The target was the endoribonuclease YbeY from Eubacteriales.

Target sequence: MTVELWNQVPPNLSFHYRQLAQQVVQTACEAEQFPYAPEVSITLTDDAHIRELNRESRGIDAPTDVLSFPMVDYCRPADYTLLEENLEACINPDTEEVCLGDIVLSLERVRAQAEAYGHSVRREYAFLIAHSMLHLLGYDHMEEEERAVMEEHQRIIMHRLGIKR

Starting binder sequence: RRRRRENEELKDRLRALYSRSRRRIRRLYSDVDDDDGDDDKNEFVPNGGNTKDFVSFILFRISIKRIYRELIEIIRRLLKQQ

Modelled complex:
């Protein structure tokens, strides 16, 4: 398993944020029964930079807490049939890991949302990475039914991490 | 036969180019300092204060991965044909 963590801003986090990101990625993959060793790239940034990325990638000129860029196609959430049929194309040839995709996370939003929701920065950081991992594994929340399913799976991941609301 | 061999060689060349591109990106942006006392290297995105540079880097990094996937998919389809 590889988690490439890219600091665009100084993180100024009081917890082992690299280890926690690795724990979240591993726990999400285990909970979703992902059958391969994953590679995930995470970029830590701020509201101004993620706003510009959101505008260029989704056509939405607004800040957001996280953006996800999946590399694997799924016919349904956490169904690995298409990946199995196309595994060679999704493998990093140096590590033999499956490239799940990229996560871009605003630390300004992490801090603001932790304060607004009344829980730790650590909790919010893990929560948003878990949310993004579900996107990389084929979950979406465009429809209400999809949102309810994704939220339940995210709750399971957070429970397995031992991280309470 | 010969076409199959050429396609296997093309796939190997694509893997080598992809691996070199990934290593070059990491080398240009590696951060050797680690605040938590771990010996692992930090990686960082260029910080010039310009959001266009950030967006270009992120989208470039993603595009390399997607183009590689698409090219390997094409070659795999060619190799499956008799």
């Amino acid at each position: 398993m590889t988690v490439e963590l890219w600091n665009q801003v100084p993180p100024n986090l009081s917890f082992h944020y690299r280890q926690l990101a690795q724990q979240v990625v591993q726990t999400a993959c285990e909970a979703e029964q992902f059958p391969y060793a994953p590679e995930v790239s995470i970029t830590l940034t701020d509201d101004a930079h993620i706003r510009e990325l959101n505008r260029e990638s989704r056509g939405i000129d607004a800040p957001t807490d996280v953006l996800s860029f999946p590399m694997v196609d799924y016919c349904r959430p956490a169904d690995y049939t298409l990946l199995e049929e196309n595994l060679e194309a999704c493998i990093n040839p140096d590590t033999e890991e499956v490239c799940l995709g990229d996560i871009v996370l605003s630390l300004e939003r992490v801090r603001a949302q932790a304060e607004a929701y009344g829980h730790s920065v650590r909790r919010e950081y893990a929560f948003l990475i878990a949310h993004s991992m579900l996107h990389l594994l084929g979950y979406d929340h465009m429809e209400e039914e999809e949102r309810a399913v994704m939220e339940e799976h995210q709750r399971i991941i957070m429970h397995r991490l031992g991280i309470k609301r | 036969r010969r076409r199959r061999r050429e396609n296997e060689e093309l796939k190997d060349r694509l893997r080598a180019l992809y691996s070199r591109s990934r290593r070059r990106i990491r080398r240009l942006y590696s951060d050797v300092d680690d605040d938590d006392g771990d010996d692992d290297k930090n990686e960082f995105v260029p910080n010039g204060g310009n959001t266009k540079d950030f967006v270009s880097f992120i989208l470039f990094r993603i595009s390399i991965k997607r183009i590689y996937r698409e090219l390997i998919e094409i070659i795999r389809r060619l190799l499956k044909q008799q």

All structures and binding outcomes described here came from computation, and none was measured experimentally.

## Candidate 1: D36N

The D36N mutation was predicted to be tolerated. Binder position 36 lay in an aspartate-rich loop, where neither the original acid nor its neutral amide counterpart made lasting contact with the target. The starting design remained the template.

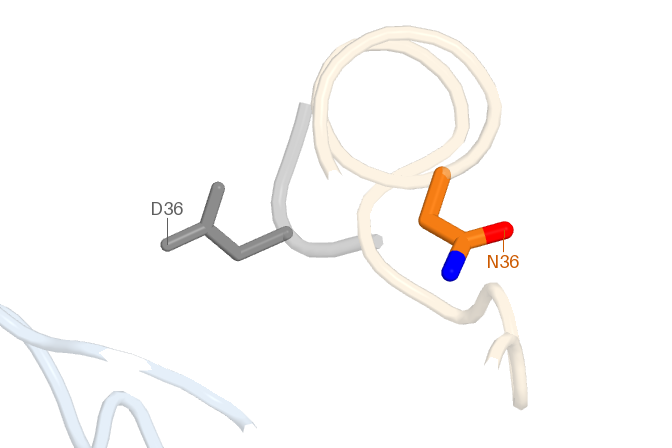
D36N, with the old binder laid onto the new pose, the old side chain in gray and the new one in orange; target residues, blue in close-ups, are too distant to be drawn here. Dashes in these pictures mark polar contacts in a single prediction; some don't hold up in repeat predictions, and the text doesn't count them.

## Candidate 2: D36L

Placing leucine at the same position, D36L, was expected to leave affinity about the same. The hydrophobic side chain found no steady partner on the target either. Acidic, neutral polar and aliphatic residues thus performed alike, probably because this part of the loop lay outside the interface. The template was unchanged.

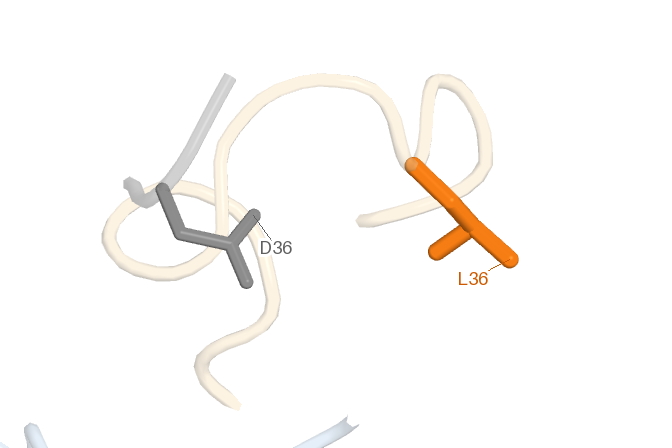
D36L, with the old binder laid onto the new pose and no target residue near enough to show.

## Candidate 3: I62A

I62A, in the binder's second helix, was predicted to diminish binding. The isoleucine had rested against target strand residues F69 and D102, whereas alanine only grazed M71 and D102. Elsewhere, binder R69 lost its packing against target M71, and binder R26 came to lie against target W6. A lone methyl group was probably too short to reach the F69 ring, leaving a hydrophobic surface poorly covered. The mutation was discarded.

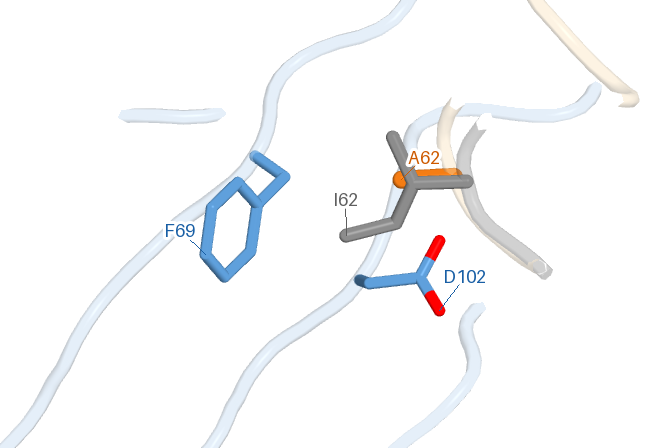
I62A beside target F69 and D102.

## Candidate 4: R76N

R76N, near the end of the second helix, was expected to enhance affinity. The arginine had formed hydrogen bonds with target N86 and the backbone of E85, and had lain along E88 in a salt bridge. Asparagine replaced this network with a hydrogen bond to E88. The salt bridge from binder R23 to target D94 also disappeared, as did the packing of binder V45 against target Q8 and of binder F54 against target L53.

These losses did not explain the gain. One possibility was that a short, neutral side chain cost less to immobilize beside E88, which binder K11 and R15 had already supplied with positive charge in the starting design. This candidate became the template.

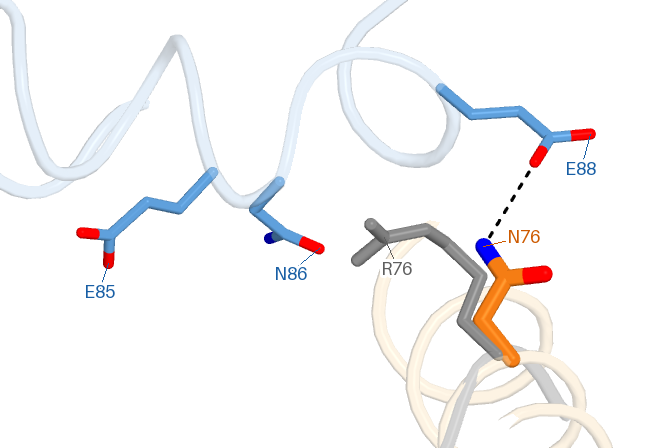
R76N with target E85, N86 and E88.

## Candidate 5: N50D

The modelled interface neither improved nor deteriorated with N50D. In the loop leading into the binder's second helix, asparagine had made no stable target contact, and aspartate merely brushed target H49. Binder F54 regained its contact with target L53, without evident benefit. The added charge appeared too peripheral to matter, and the R76N template was kept.

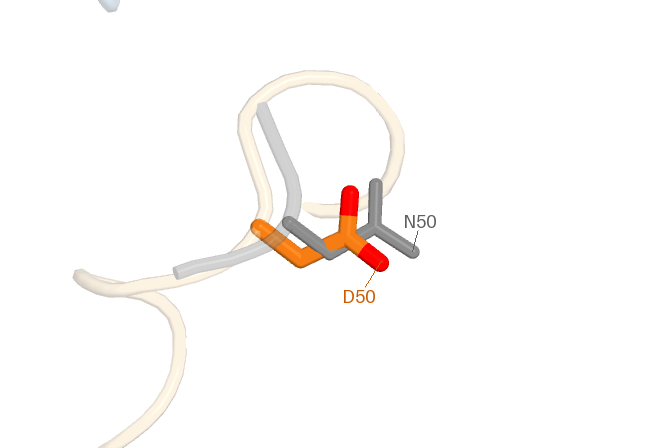
N50D, with no target residue close enough to be drawn.

## Candidate 6: G49N

G49N was predicted to have little effect on binding. Neither glycine nor asparagine at this binder loop position engaged the target consistently, although binder F54 again met target L53. Asparagine can adopt some of the backbone conformations typical of glycine, which may have helped the loop accept it. The mutation was not carried forward.

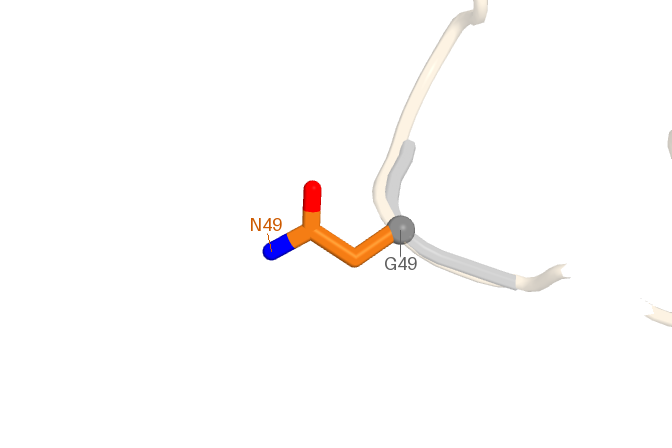
G49N, shown without target residues because none lies close enough.

## Candidate 7: V45A

Shortening a side chain in the binder's strand, V45A, was predicted to be tolerated. In the template, V45 had shared a main-chain hydrogen bond with target N7, while alanine held no steady contact. Although alanine favors strands less than valine does, the result suggested that the interface depended little on this residue. The template retained V45.

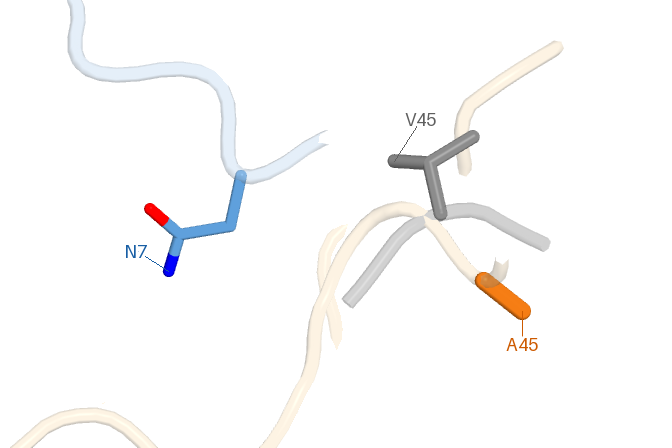
V45A next to target N7.

## Candidate 8: R69I

No appreciable change in affinity was expected from R69I. From the second helix, the arginine had donated a hydrogen bond to the backbone of target M71 and lain against M71 and A89. Isoleucine kept only the A89 contact. However, binder I62 now touched target M71, binder R66 bonded to the backbone of target P70, and binder F54 met target L53. These gains may have offset the lost polar interaction. The template stayed as it was.

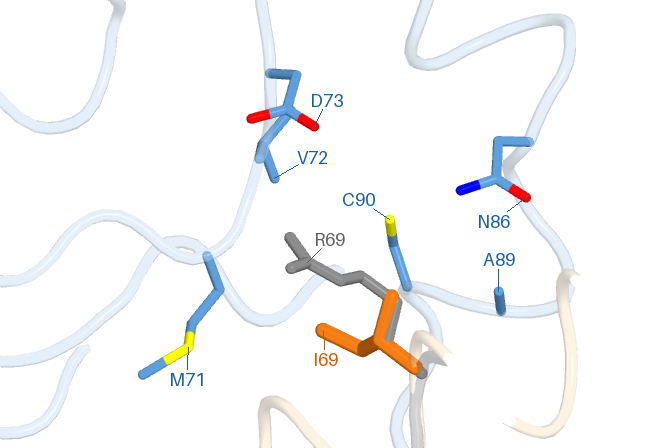
R69I among target M71, V72, D73, N86, A89 and C90.

## Candidate 9: I62V

With I62V, predicted binding was essentially unchanged. Valine preserved the isoleucine's contacts with target F69 and D102, and binder F54 recovered its contact with target L53. Together with I62A, this suggested that the site needed a hydrophobic side chain large enough to reach F69: one carbon could be spared, but truncation to alanine went too far. The template kept isoleucine.

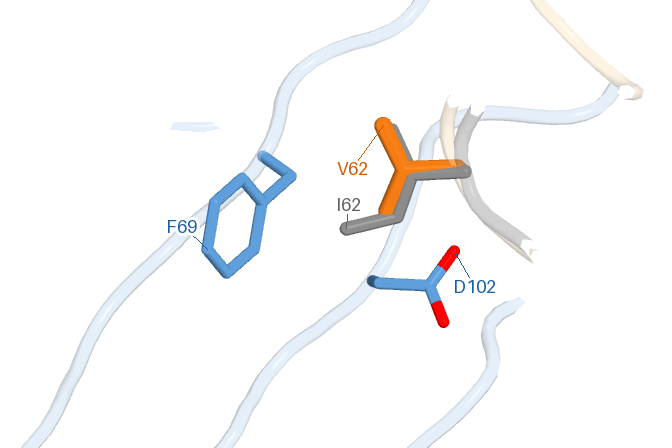
I62V against target F69 and D102.

## Candidate 10: L59I

L59I was predicted to be tolerated. Leucine, in the binder's second helix, had leaned on target helix residue L53, whereas its β-branched isomer only skimmed L53 and E56. The salt bridge between binder R23 and target D94 reappeared. Binder V55 and I58 also covered L53 in the template, which may explain why a looser fit at position 59 mattered little. The mutation was not adopted.

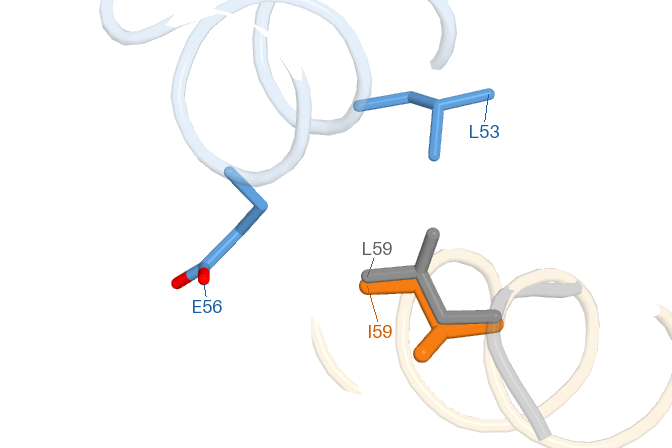
L59I near target L53 and E56.

## Candidate 11: F57I

Replacing an aromatic residue of the second helix, F57I, left the modelled interface about as good as the template's. Phenylalanine had lain against target W6, and isoleucine made no lasting target contact. Binder T51 also lost touch with target E52. Meanwhile, binder N42 formed a main-chain hydrogen bond with target L5, and binder E43 contacted L5 and hydrogen-bonded to target Y17. Either these additions compensated or the ring had contributed little. F57 was retained.

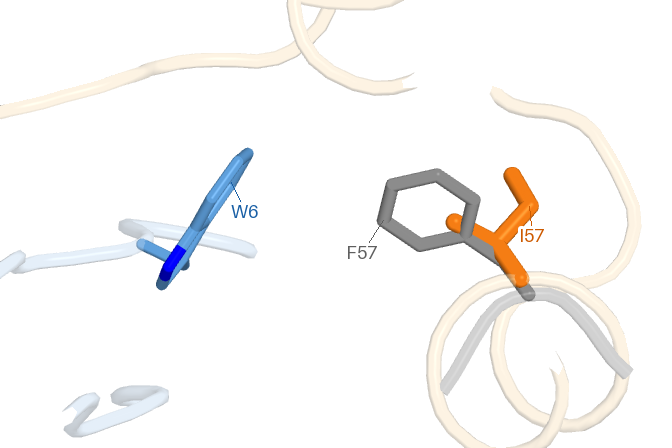
F57I beside target W6.

## Candidate 12: I72N

The modelled interface deteriorated with I72N. Isoleucine, in the binder's second helix, had nestled against target E88 and A89, and asparagine touched only A89. Binder N76, one helical turn away, lost its hydrogen bond to E88. The contacts of binder R23, V45 and F54 with target D94, Q8 and L53, respectively, returned but did not make up the difference.

The methyl group of A89 and the aliphatic stem of E88 offered a nonpolar surface that an amide probably suited poorly. Isoleucine may also have helped hold this end of the helix in position for N76. The mutation was rejected.

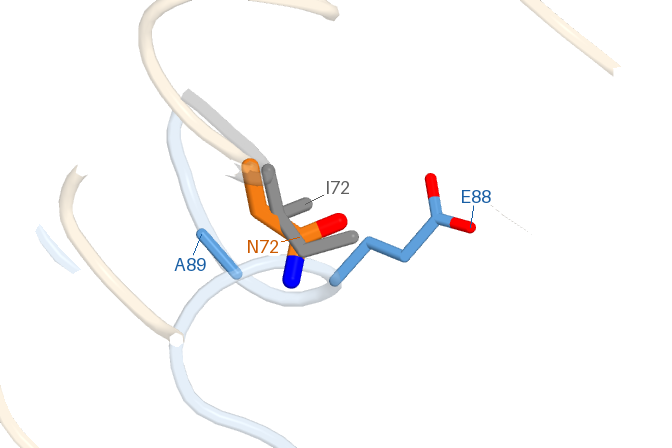
I72N with target E88 and A89.

## Candidate 13: N47K

N47K was expected neither to enhance nor to reduce affinity. This binder loop position, just beyond the strand, had no steady contact with the target as asparagine or as lysine. The new positive charge apparently found no acidic partner, and the template was unchanged.

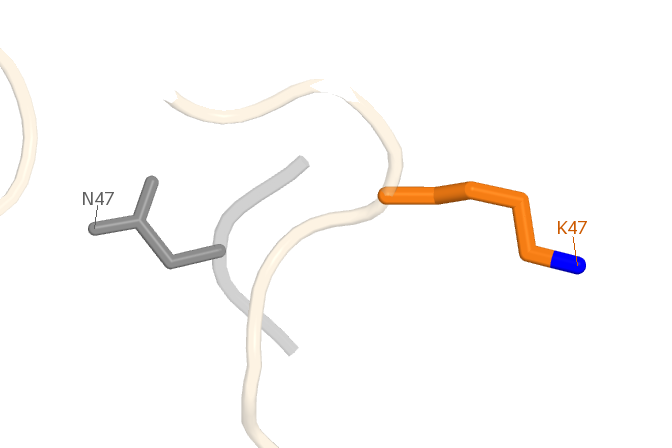
N47K, with the old binder laid onto the new pose and no target residue within drawing range.

## Candidate 14: N42T

Predicted binding held roughly level with N42T. In the loop just before the binder's strand, asparagine had made only glancing contact with target N7 and P11, and threonine was similarly marginal at N7. Binder F54 once more touched target L53. Exchanging small polar side chains at such a loosely engaged position seemed to matter little, and N42 stayed in the template.

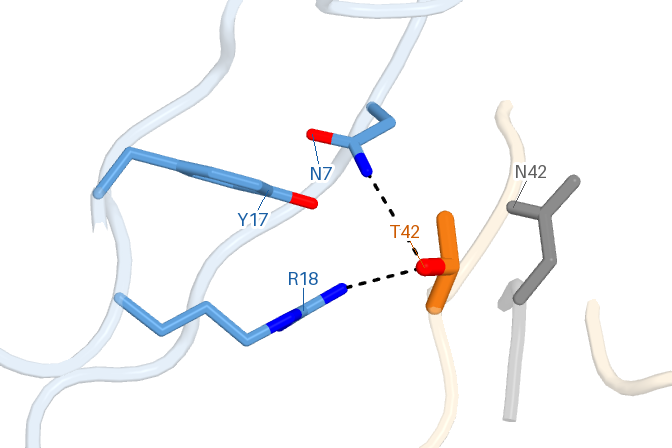
N42T near target N7, Y17 and R18, with the old binder laid onto the new pose.

## Candidate 15: F57S

F57S was predicted to be tolerated. Serine gave up the phenylalanine's contact with target W6, and binder R61 lost its salt bridge to target D102, while binder F54 regained target L53. Because both isoleucine and a small polar residue were accepted, the aromatic contact from position 57 was probably dispensable in this template. The mutation was not carried forward.

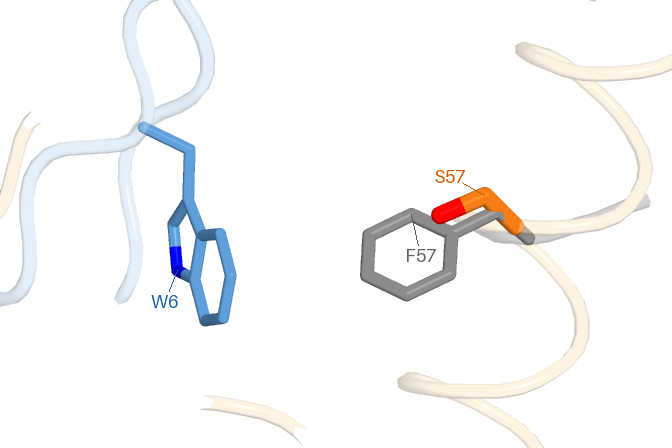
F57S next to target W6.

## Candidate 16: P46V

P46V, in the binder's strand, was predicted to boost binding. Proline had made no steady contact with the target. Valine lay against target W6 and Q8 and formed a main-chain hydrogen bond with N7. In addition, binder N42 paired with the backbone of target L5, binder I25 reached target W6, and the salt bridge from binder R23 to target D94 was restored.

Proline lacks a backbone NH and tends to interrupt strand pairing, whereas valine supplies that donor and favors an extended conformation. The mutation therefore probably let the binder pair more fully with the target strand from L5 to N7, while adding nonpolar cover for W6. This candidate, carrying R76N and P46V, became the template.

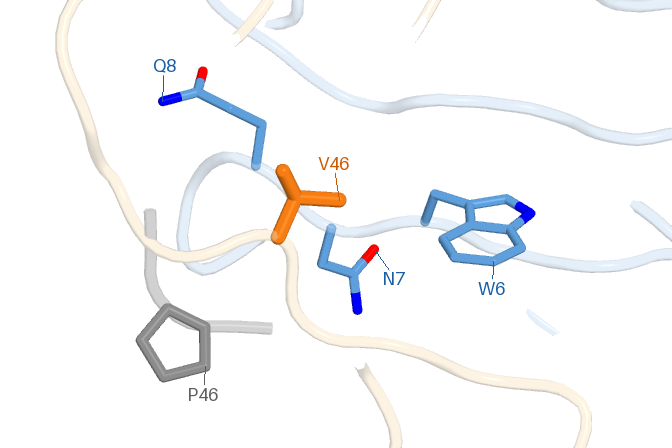
P46V alongside target W6, N7 and Q8, with the old binder laid onto the new pose.

## Candidate 17: R69K

Affinity was expected to remain similar with R69K. In the updated template, binder R69 had hydrogen-bonded to the backbone of target M71, formed a salt bridge with target D73 and touched target A89. Lysine preserved these interactions and added packing against target M71 and C90. However, binder E73 now sat close to the like-charged target D73, which may have cancelled any benefit. The template kept arginine.

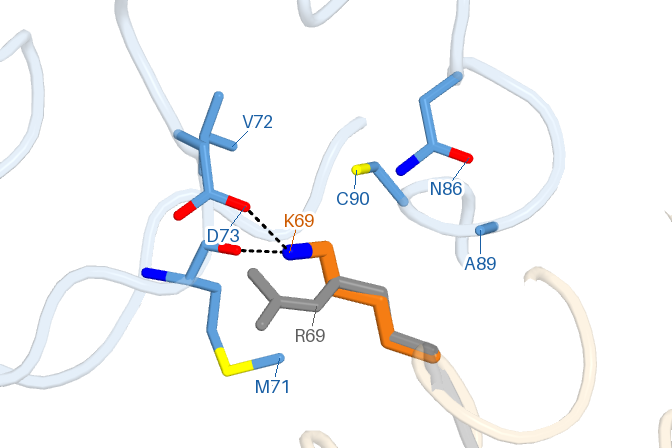
R69K among target M71, V72, D73, N86, A89 and C90.

## Candidate 18: G49N

G49N, now made in the template carrying P46V, was again predicted to be tolerated. The backbone of binder G49 had formed a hydrogen bond with target H49, and asparagine preserved it. Since this bond came from the main chain, the added side chain plausibly had little to contribute. The template was unchanged.

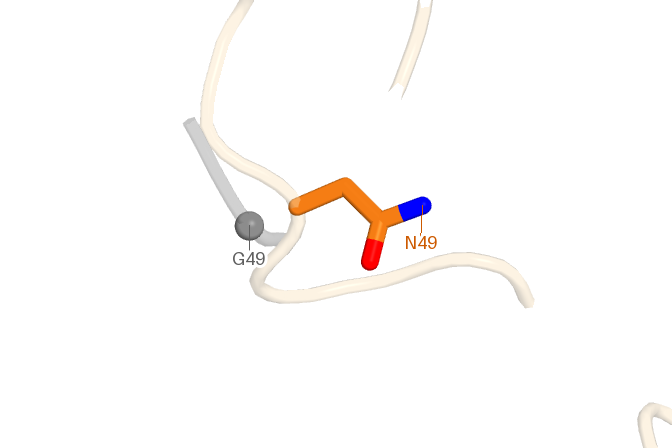
G49N, with no target residue near enough to be drawn.

## Final design and predicted preferences of the target

The best design was candidate 16, which differed from the start by R76N and P46V. It was predicted to bind far better than the starting design, and its interface was modelled with confidence.

Final binder sequence: RRRRRENEELKDRLRALYSRSRRRIRRLYSDVDDDDGDDDKNEFVVNGGNTKDFVSFILFRISIKRIYRELIEIINRLLKQQ

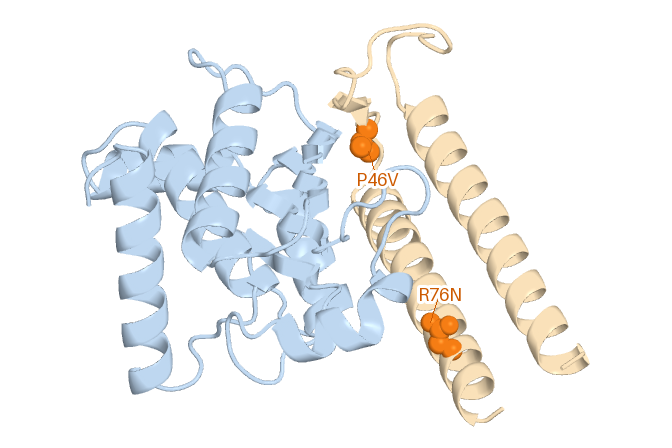
The final complex, with the target in pale blue, the binder in pale orange and the side chains that differ from the start as orange spheres.

The predictions favored a binder strand able to pair with target L5 and N7, as the backbones of binder N42, F44 and V46 did. Position 46 was better served by a strand-forming hydrophobic residue that could also cover target W6. Along the second helix, they favored aliphatic side chains at position 62, where isoleucine or valine reached target F69, and at position 72, where isoleucine met target E88 and A89. At position 76, short, neutral asparagine was preferred to arginine despite making fewer contacts.

Other parts of the modelled interface were never mutated, so their importance was only inferred. Binder F54, V55 and I58 covered the target helix around L53, and binder R61 and K65 paired with target D102. From the first helix, basic K11, R15, R22, R23 and R26 faced acidic target E88, E4, E39 and D94, while I25 and Y29 lay against target W6.

The substitutions tried at binder positions 36, 42, 45, 47, 49, 50, 57, 59 and 69 made little predicted difference, even where a contact was lost. What the predictions disfavored was proline in the pairing strand at position 46, a side chain as small as alanine at position 62, and a polar amide in place of isoleucine at position 72.